The target is a PqqD family protein from an Ignavibacteria bacterium, possibly one domain of a longer protein. The binder is a nanobody. Each chain is numbered sequentially from its first residue.

Target sequence: MIKSIFKKLSKQKTRIQNQVNLYDLIPQRNFEYEINKENLVNILVPKFSNKFLVQNLLPRLKAPYIKIKLDEIGSAVWLEIDGQKNVGEIARQLEERFGERIQPIEERLAKFFAQLNSNKFITFKKKE

Starting binder sequence: EVQLVESGGGLVQAGGSLRLSCVASGITLRDGFTAWYRQPPGNERDWVATILSFGTMYADSVKGRFTVSRDNAKNTLYLQMNSLEPEDTATYYCWDEDHDIWGQGTLVTVSS

This is the structural model for those sequences.
Amino acid sequence: MIKSIFKKLSKQKTRIQNQVNLYDLIPQRNFEYEINKENLVNILVPKFSNKFLVQNLLPRLKAPYIKIKLDEIGSAVWLEIDGQKNVGEIARQLEERFGERIQPIEERLAKFFAQLNSNKFITFKKKE
Amino acid sequence: EVQLVESGGGLVQAGGSLRLSCVASGITLRDGFTAWYRQPPGNERDWVATILSFGTMYADSVKGRFTVSRDNAKNTLYLQMNSLEPEDTATYYCWDEDHDIWGQGTLVTVSS
């Protein structure tokens, strides 16, 4: 199941490759999350894509989610995603907080947001 | 010229540990989407663990026992496998999503 999900999800390399202004895009979270004991984000991805099964089966399962554990930087990125700030605004806040630890920030965030988007953990708001 | 090479497999008793390595050449693993899969004898490949730029995820069957990590200086992906069970017996492969390439695999046999 999870192997099939990763292989079927489209890659976002083409959009970024064509110099789309990633920094102008506004990310939105597609899944719930929790804060773990290490004060880091776990993204909660339902194991089933069927809406009926998600609504009726997941609450009864012992482990209904695949948890994506983010590190300190990944958690900070995730928590800044509010559906209002664009990627550029998020990047500036992260650069201020992490300094050299996140450099080169443009390349690293572009890859991370592409990973989040290609796996449907986020979507970008449509261009106007 | 682009390749992934796994190593570190072998025979181990149940409860033991192994660390697998996946060395990349011709591509850079830093901030990549890279994963470990395994193929038990006579079965299909199953997902094991994935590393992202700033995160990791694990199949339920290995969570808490296996740890995926990356050494950017060595351009190497690792899978630390602890508390091994006979059901972990498989050929382990690394896979890089950006280039859709697989290694040749390394065999892990866990005896009871």
């Amino acid at each position: 199941m999870i192997k099939s999900i990763f292989k079927k999800l489209s890659k976002q390399k083409t959009r970024i490759q064509n110099q789309v202004n990633l920094y102008d895009l506004i990310p939105q979270r597609n899944f719930e999350y929790e804060i773990n004991k290490e004060n880091l984000v776990n993204i909660l991805v339902p194991k089933f894509s069927n809406k009926f099964l998600v609504q009726n089966l997941l609450p009864r399962l012992k482990a209904p989610y695949i948890k994506i554990k983010l590190d300190e930087i990944g958690s900070a990125v995730w928590l800044e995603i509010d559906g209002q700030k664009n990627v550029g605004e998020i990047a500036r806040q992260l650069e201020e907080r992490f300094g050299e630890r996140i450099q080169p920030i443009e390349e690293r965030l572009a890859k991370f947001f592409a990973q989040l988007n290609s796996n449907k953990f986020i979507t970008f708001k449509k261009k106007e | 010229e682009v390749q992934l090479v796994e190593s570190g497999g072998g025979l181990v008793q149940a409860g033991g540990s192994l660390r697998l390595s996946c060395v990349a050449s011709g591509i850079t693993l830093r901030d990549g989407f890279t994963a470990w899969y395994r193929q038990p004898p006579g079965n299909e490949r199953d997902w094991v663990a994935t590393i992202l730029s700033f995160g990791t995820m694990y199949a339920d069957s290995v969570k808490g026992r296996f740890t995926v990590s990356r050494d950017n200086a060595k351009n190497t992906l690792y899978l630390q496998m602890n508390s091994l069970e006979p059901e972990d017996t498989a050929t382990y492969y690394c896979w890089d999503e950006d280039h859709d390439i697989w290694g040749q695999g390394t065999l892990v046999t866990v005896s009871s």

Every structure here, and every verdict on binding, comes from computation; nothing has been measured in the laboratory.

In the starting model, the binder's first two CDR loops do most of the visible work. In CDR1, Asp31 forms a salt bridge with the target's Arg108, and Phe33 lies against the target helix at Gln115 and Asn119. In CDR2, Phe54 nestles among Asp71, Ile73, Gly74, Arg108 and Phe112, while Ser53 sits by Phe112 and Gln115. Further along, Thr56 pairs backbone to backbone with the target strand at Lys69, and Met57 rests on Ile68. Framework residue Asp60 forms a salt bridge with Lys47. This design is the first parent; each step changes the current parent.

Step 1: Ser53 and Phe54

Q: In CDR2, Ser53 to Glu and Phe54 to Gly are made together. Ser53 touches the target's Phe112 and hydrogen-bonds to Gln115 through both backbone and side chain. Phe54 fills the pocket described above and pairs with Asp71 through its backbone. Do these swaps weaken or strengthen the binder's grip on the target?

A: They weaken it, by a large predicted margin, and the parent stays. The model no longer places the binder with confidence, so there are no new contacts to trust. Losing the aromatic side chain may contribute, but the pair cannot be separated here.

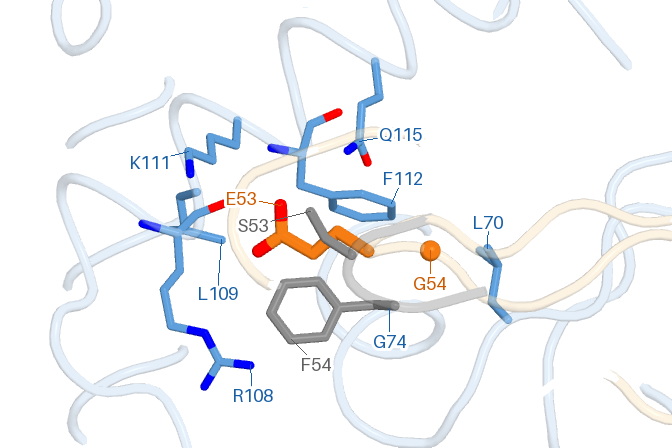
Ser53 to Glu and Phe54 to Gly on the parent's pose, near target residues Arg108, Phe112 and Gln115; old side chains are gray, new ones orange and target residues blue. Dashes in these pictures mark polar contacts in a single prediction; the discussion ignores those that don't recur across predictions.

Step 2: Phe54 alone

Q: Phe54 to Ser now stands by itself. The parent's Phe54 packs against Asp71, Ile73, Gly74, Arg108 and Phe112, with a backbone pairing to Asp71. What is the likely effect of this swap?

A: Likely a loss in binding, and a large one by prediction; the parent is kept. No dependable placement remains. Serine is small and polar, so it probably cannot replace the greasy contact area of the phenylalanine ring.

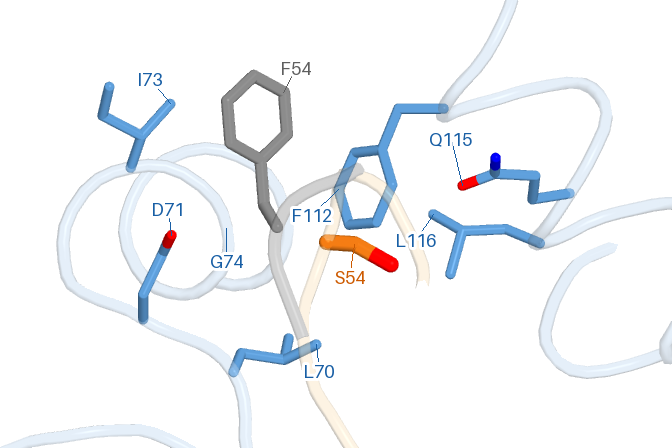
Phe54 to Ser on the parent's pose, with target residues Asp71, Ile73, Gly74 and Phe112.

Step 3: Met57

Q: Met57 to Ser is made at the far end of CDR2, where the methionine lies on the target's Ile68, in a strand. After this swap, does the binder attach to the target better than before?

A: Yes, it is predicted to attach better, and this version becomes the parent. Ser57 still touches Ile68, and its side chain now hydrogen-bonds to the backbone of Lys67. A short polar side chain probably suits this strand because it can make that bond while keeping some of the packing.

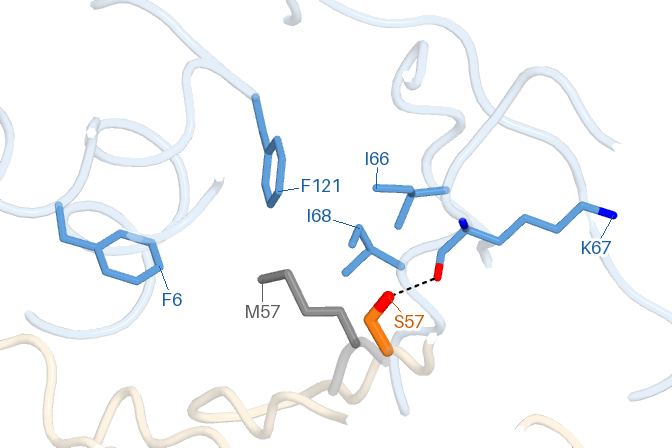
Met57 to Ser, with target residues Phe6, Lys67 and Ile68.

Step 4: Ser53, a large aromatic

Q: Ser53 to Tyr puts a bulky ring where serine contacts Phe112 and hydrogen-bonds to Gln115 on the target helix. Does it weaken or strengthen the grip?

A: It weakens it, with a large predicted drop, so the parent is unchanged. The model gives no reliable placement. Tyrosine is much larger than serine, and there may be too little room for it here.

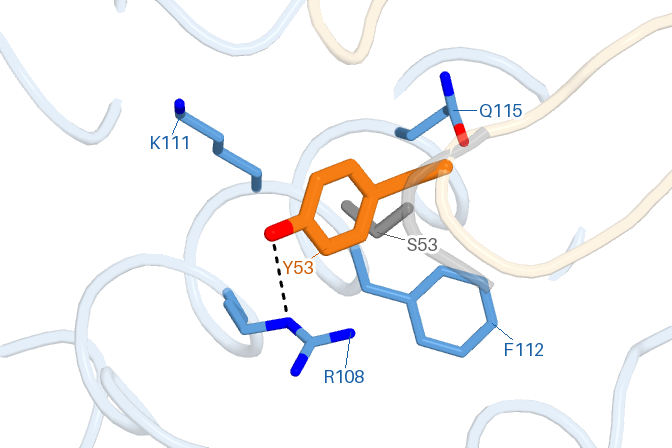
Ser53 to Tyr, with target residues Arg108, Lys111, Phe112 and Gln115.

Step 5: Phe54, a smaller hydrophobe

Q: Phe54 to Val keeps the position greasy but removes the ring that sits among Asp71, Ile73, Gly74, Arg108 and Phe112. What is the likely effect?

A: Likely a loss in binding, again predicted to be large; the parent remains. The binder's placement becomes uncertain. Being hydrophobic does not seem to be enough: valine is smaller than phenylalanine and has no aromatic face.

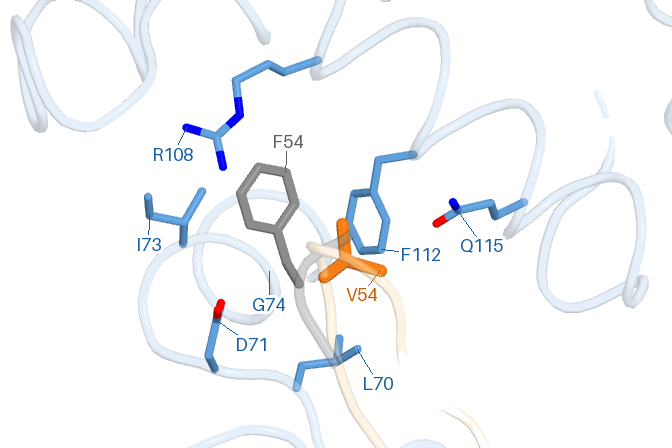
Phe54 to Val on the parent's pose, with target residues Asp71, Ile73, Arg108 and Phe112.

Step 6: Gly32 and Asp98

Q: Gly32 to Thr in CDR1 and Asp98 to Ile in CDR3 arrive together. Gly32 only grazes the target's Gln115, and Asp98 has no steady contact. Does the binder attach better with both swaps?

A: No, it is predicted to attach much less well, and the parent holds. A confident placement is lost. The parent's sparse contacts at these positions do not explain so large a fall, and the pair does not show which swap matters.

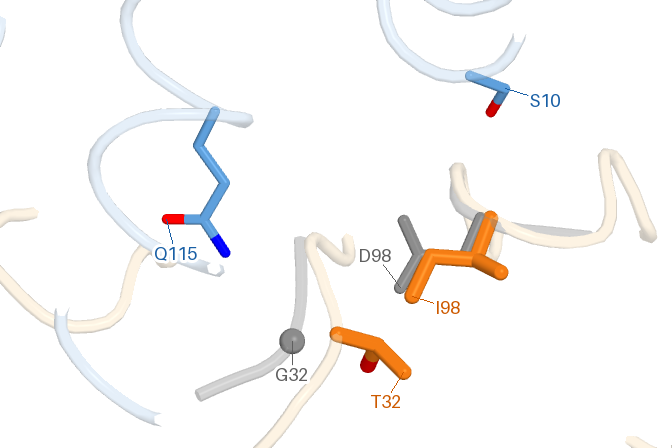
Gly32 to Thr and Asp98 to Ile on the parent's pose, with target residues Ser10 and Gln115.

Step 7: Glu97 and Asp98

Q: Glu97 to Leu and Asp98 to His change two neighbors in CDR3. Glu97 brushes the target's Ser10 and Ser118; Asp98 still has no steady partner. Do the swaps weaken or strengthen the grip?

A: They weaken it, by a wide predicted margin, leaving the parent in place. Again there is no trustworthy pose. Both swaps remove an acidic side chain facing a lysine-rich part of the target, which may hurt, though their shares cannot be told apart.

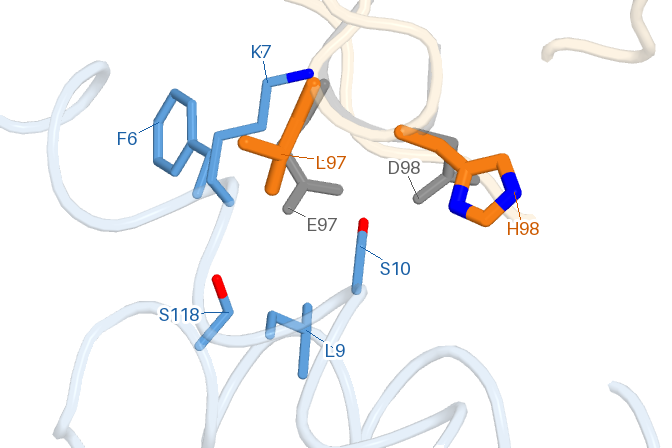
Glu97 to Leu and Asp98 to His on the parent's pose, with target residues Lys7, Ser10 and Ser118.

Step 8: Leu52

Q: Leu52 to Val trims a CDR2 side chain that lightly meets the target's Ile68 and Gln115. What is the likely effect?

A: Likely a loss in binding, and a large one in the prediction; the parent stands. No firm placement results. Such light contacts do not account for a fall this size, so the cause stays open.

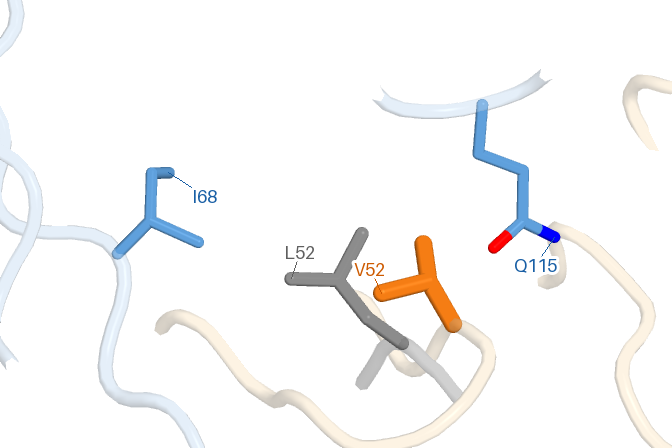
Leu52 to Val, with target residues Ile68 and Gln115.

Step 9: Phe54, a branched hydrophobe

Q: Phe54 to Ile offers a larger greasy side chain than valine, in place of the ring packed against Asp71, Ile73, Gly74, Arg108 and Phe112. Does the binder now attach better than the parent?

A: No, much less well by prediction, and the parent keeps its phenylalanine. The pose is again unreliable. Since serine, valine and isoleucine all fail to substitute, the flat aromatic ring itself is probably what this pocket favors.

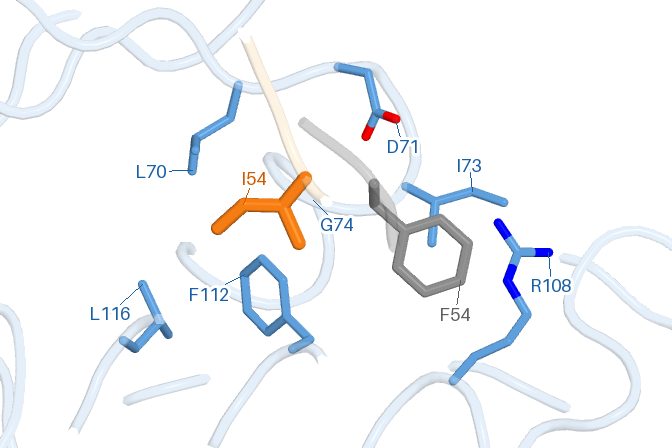
Phe54 to Ile, with target residues Asp71, Ile73, Arg108 and Phe112.

Step 10: Glu97, a shorter acid

Q: Glu97 to Asp keeps the negative charge but shortens the side chain that brushes the target's Ser10 and Ser118. Is the grip weaker or stronger?

A: Neither; the predicted grip is essentially unchanged, and the parent is retained. Asp97 now lies against Lys8. Keeping the acidic charge near a basic surface may be why the shorter chain is tolerated.

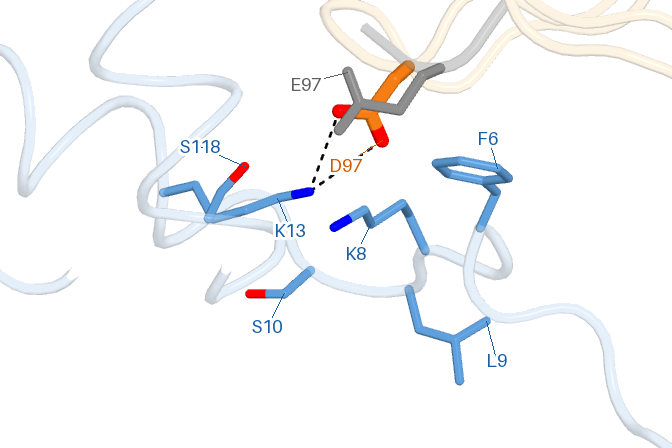
Glu97 to Asp, with target residues Lys8, Ser10, Lys13 and Ser118.

Step 11: Phe33 and His99

Q: Phe33 to Leu in CDR1 comes with His99 to Asn in CDR3. In the parent, Phe33 packs against the target's Phe6, Gln115 and Asn119, while His99 has no steady contact. What is the likely effect?

A: Likely a gain in binding, by prediction, and the double swap becomes the parent. Leu33 keeps Phe6 and Gln115 but gives up Asn119, to which the binder's Glu97 now hydrogen-bonds. Leucine's smaller size may make way for that bond, but the gain belongs to the pair.

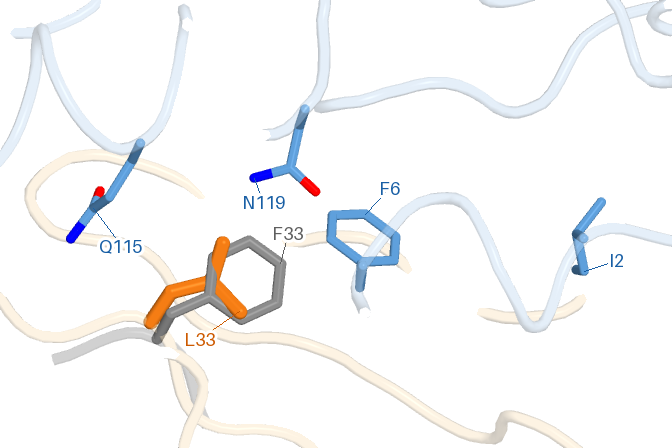
Phe33 to Leu, with target residues Phe6, Gln115 and Asn119.

Step 12: Asp98 alone

Q: Asp98 to Asn removes a charge and changes little in size. The parent's Asp98 just reaches the target's Lys13. Does the binder attach better afterward?

A: No, far less well in the prediction, so the parent is unchanged. The whole pose shifts, Asn98 finds no steady contact, and the binder's Trp47 loses its packing on Ile66. Loss of negative charge beside a lysine-rich surface is a plausible cause.

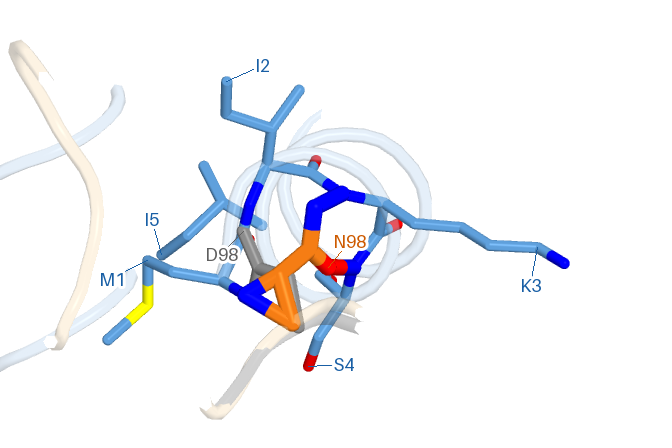
Asp98 to Asn, with the old binder laid onto the new pose and target residues Met1, Ile2, Lys3, Ser4 and Ile5.

Step 13: Asp31 and Thr56

Q: Asp31 to Arg in CDR1 is paired with Thr56 to Tyr in CDR2. Asp31 forms a salt bridge with the target's Arg108 and a backbone hydrogen bond to Gln115; Thr56 pairs with Lys69 through its backbone. Do these swaps weaken or strengthen the grip?

A: They weaken it, with a large predicted loss, and the parent stays. No confident placement survives. Arg31 would set positive against positive at Arg108, a likely problem, though Tyr56 could share the blame.

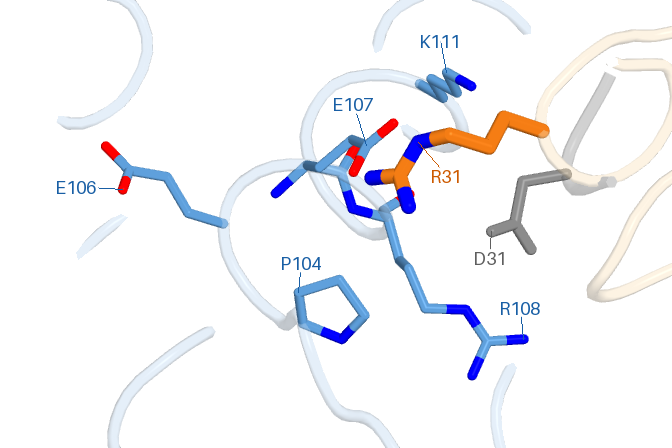
Asp31 to Arg on the parent's pose, with target residues Glu107, Arg108 and Lys111.

Step 14: Ser53, a smaller side chain

Q: Ser53 to Ala removes the hydroxyl that hydrogen-bonds to the target's Gln115. The parent's Ser53 also packs on Phe112 and bonds to Gln115 through its backbone. What is the likely effect?

A: Likely a gain in binding, as modelled, and alanine enters the parent. Ala53 keeps both the Phe112 packing and the backbone bond. A small nonpolar side chain probably suits the spot beside Phe112 well enough to offset the lost side-chain bond.

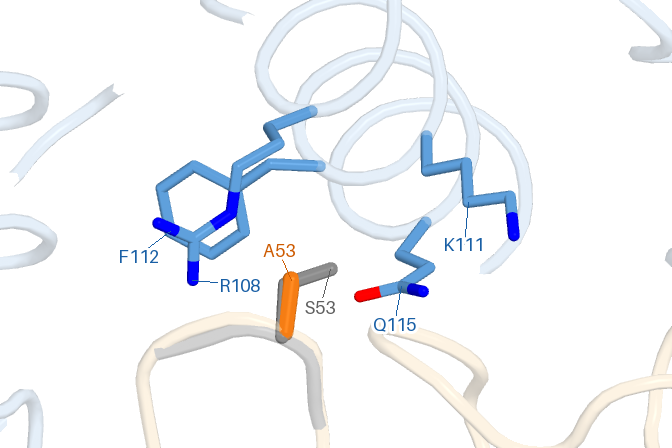
Ser53 to Ala, with target residues Arg108, Lys111, Phe112 and Gln115.

Step 15: Gly32 alone

Q: Gly32 to Ser adds a small polar side chain in CDR1, where glycine grazes the target's Gln115. Does the binder attach better than before?

A: No, about as before by prediction, and the parent keeps glycine. Ser32 also merely grazes Gln115, while the binder's Tyr37 loses a hydrogen bond to Ser4. The position's slight contact probably explains why little changes.

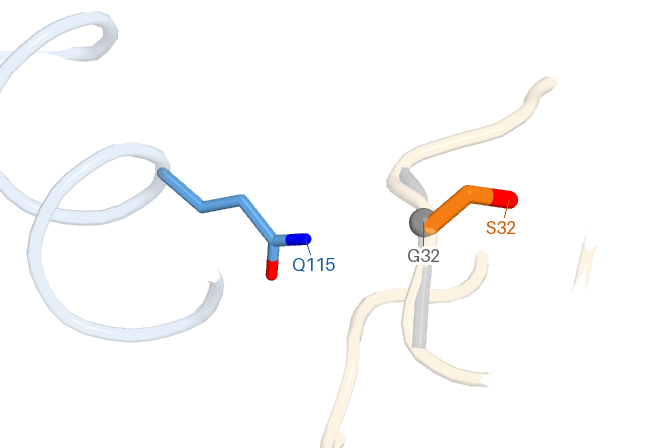
Gly32 to Ser, with target residue Gln115.

Step 16: Thr56 alone

Q: Thr56 to Gln lengthens a CDR2 side chain whose backbone pairs with the target's Lys69. Is the grip weaker or stronger?

A: Neither; it is predicted to be essentially the same, and the parent is kept. The backbone pairing with Lys69 persists. As the recorded contact comes from the backbone, the side chain probably has some freedom.

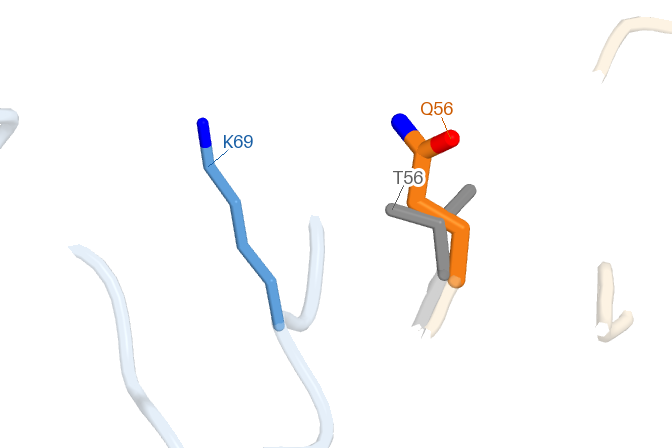
Thr56 to Gln, with target residue Lys69.

Step 17: Ala53, a long charged side chain

Q: Ala53 to Lys replaces the small residue that packs on the target's Phe112 and bonds to Gln115 through its backbone. What is the likely effect?

A: Likely a loss in binding, predicted to be large; alanine remains in the parent. The placement is no longer dependable. Lysine is long and charged, a likely poor match for a spot where a small side chain fits.

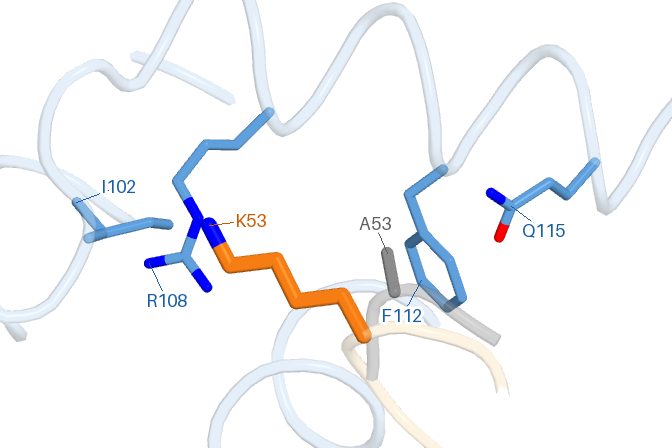
Ala53 to Lys on the parent's pose, with target residues Arg108, Phe112 and Gln115.

Step 18: Gly32 and Thr56

Q: Gly32 to Leu and Thr56 to Ile bring two greasy side chains. Gly32 grazes the target's Gln115, and Thr56 holds Lys69 through its backbone. Does the binder attach better with both?

A: No, about as before in the prediction, and the parent is unchanged. Leu32 now packs on Lys111, but the binder's Arg30 loses its backbone hydrogen bond to that same residue. Ile56 keeps the Lys69 pairing. The gained and lost contacts may roughly cancel.

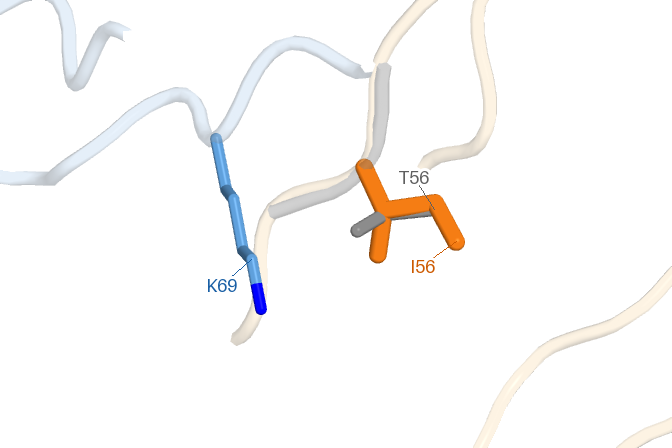
Thr56 to Ile, with target residue Lys69.

Step 19: Asp31, an aromatic

Q: Asp31 to Tyr gives up the salt bridge with the target's Arg108. The parent's Asp31 also packs on Arg108 and bonds to Gln115 through its backbone. Does the swap weaken or strengthen the grip?

A: Neither; the predicted grip is essentially unchanged, and the parent keeps aspartate. Tyr31 spreads over Pro104, Glu107, Arg108 and Lys111 and retains the Gln115 bond. The binder's Asp98 gains a salt bridge with Lys111, while Arg30 loses its backbone bond there. Broader packing may compensate for the lost charge pair.

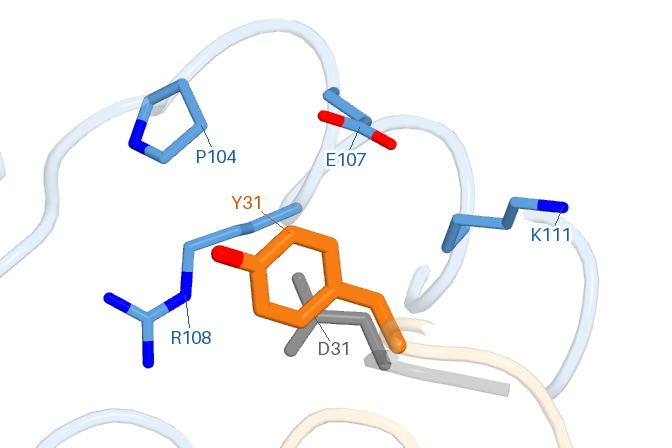
Asp31 to Tyr, with target residues Pro104, Glu107, Arg108 and Lys111.

Where the steps lead

The best design overall is the parent left standing after the last step. It carries Phe33 to Leu, Ser53 to Ala, Met57 to Ser and His99 to Asn, and is predicted to bind far better than the starting design.

Final binder sequence: EVQLVESGGGLVQAGGSLRLSCVASGITLRDGLTAWYRQPPGNERDWVATILAFGTSYADSVKGRFTVSRDNAKNTLYLQMNSLEPEDTATYYCWDEDNDIWGQGTLVTVSS

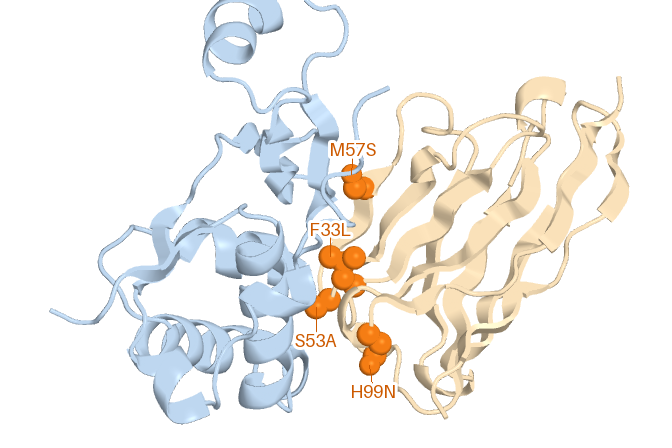
The whole final complex, with the target pale blue, the binder pale orange and the side chains that differ from the start shown as orange spheres.

What this target wants from a binder

Q: Which positions carry the interface, and what does each need?

A: The predictions favor phenylalanine at 54, set among Asp71, Ile73, Gly74, Arg108 and Phe112; serine, valine and isoleucine each cost a great deal. Next to it, position 53 wants a small side chain: alanine is favored over serine, while tyrosine and lysine fare badly. At 57, serine is favored over methionine, with a hydrogen bond to the backbone of Lys67. Leucine at 33 looks favorable, but only together with asparagine at 99.

In CDR3, an acid at 98 appears important near the target's lysines, since even asparagine is costly. At 97, glutamate and aspartate do about equally well. At 52, leucine is favored over valine, for reasons the contacts leave unclear.

Q: Where is there freedom, and what should be avoided?

A: Position 56 accepts glutamine, and also isoleucine when paired with leucine at 32; its backbone pairing with Lys69 persists in both. Position 32 accepts serine. Position 31 accepts aspartate or tyrosine. Arginine there is a doubtful choice beside Arg108, though it was tried only alongside tyrosine at 56. Above all, the predictions advise against shrinking Phe54, enlarging residue 53 or neutralizing Asp98.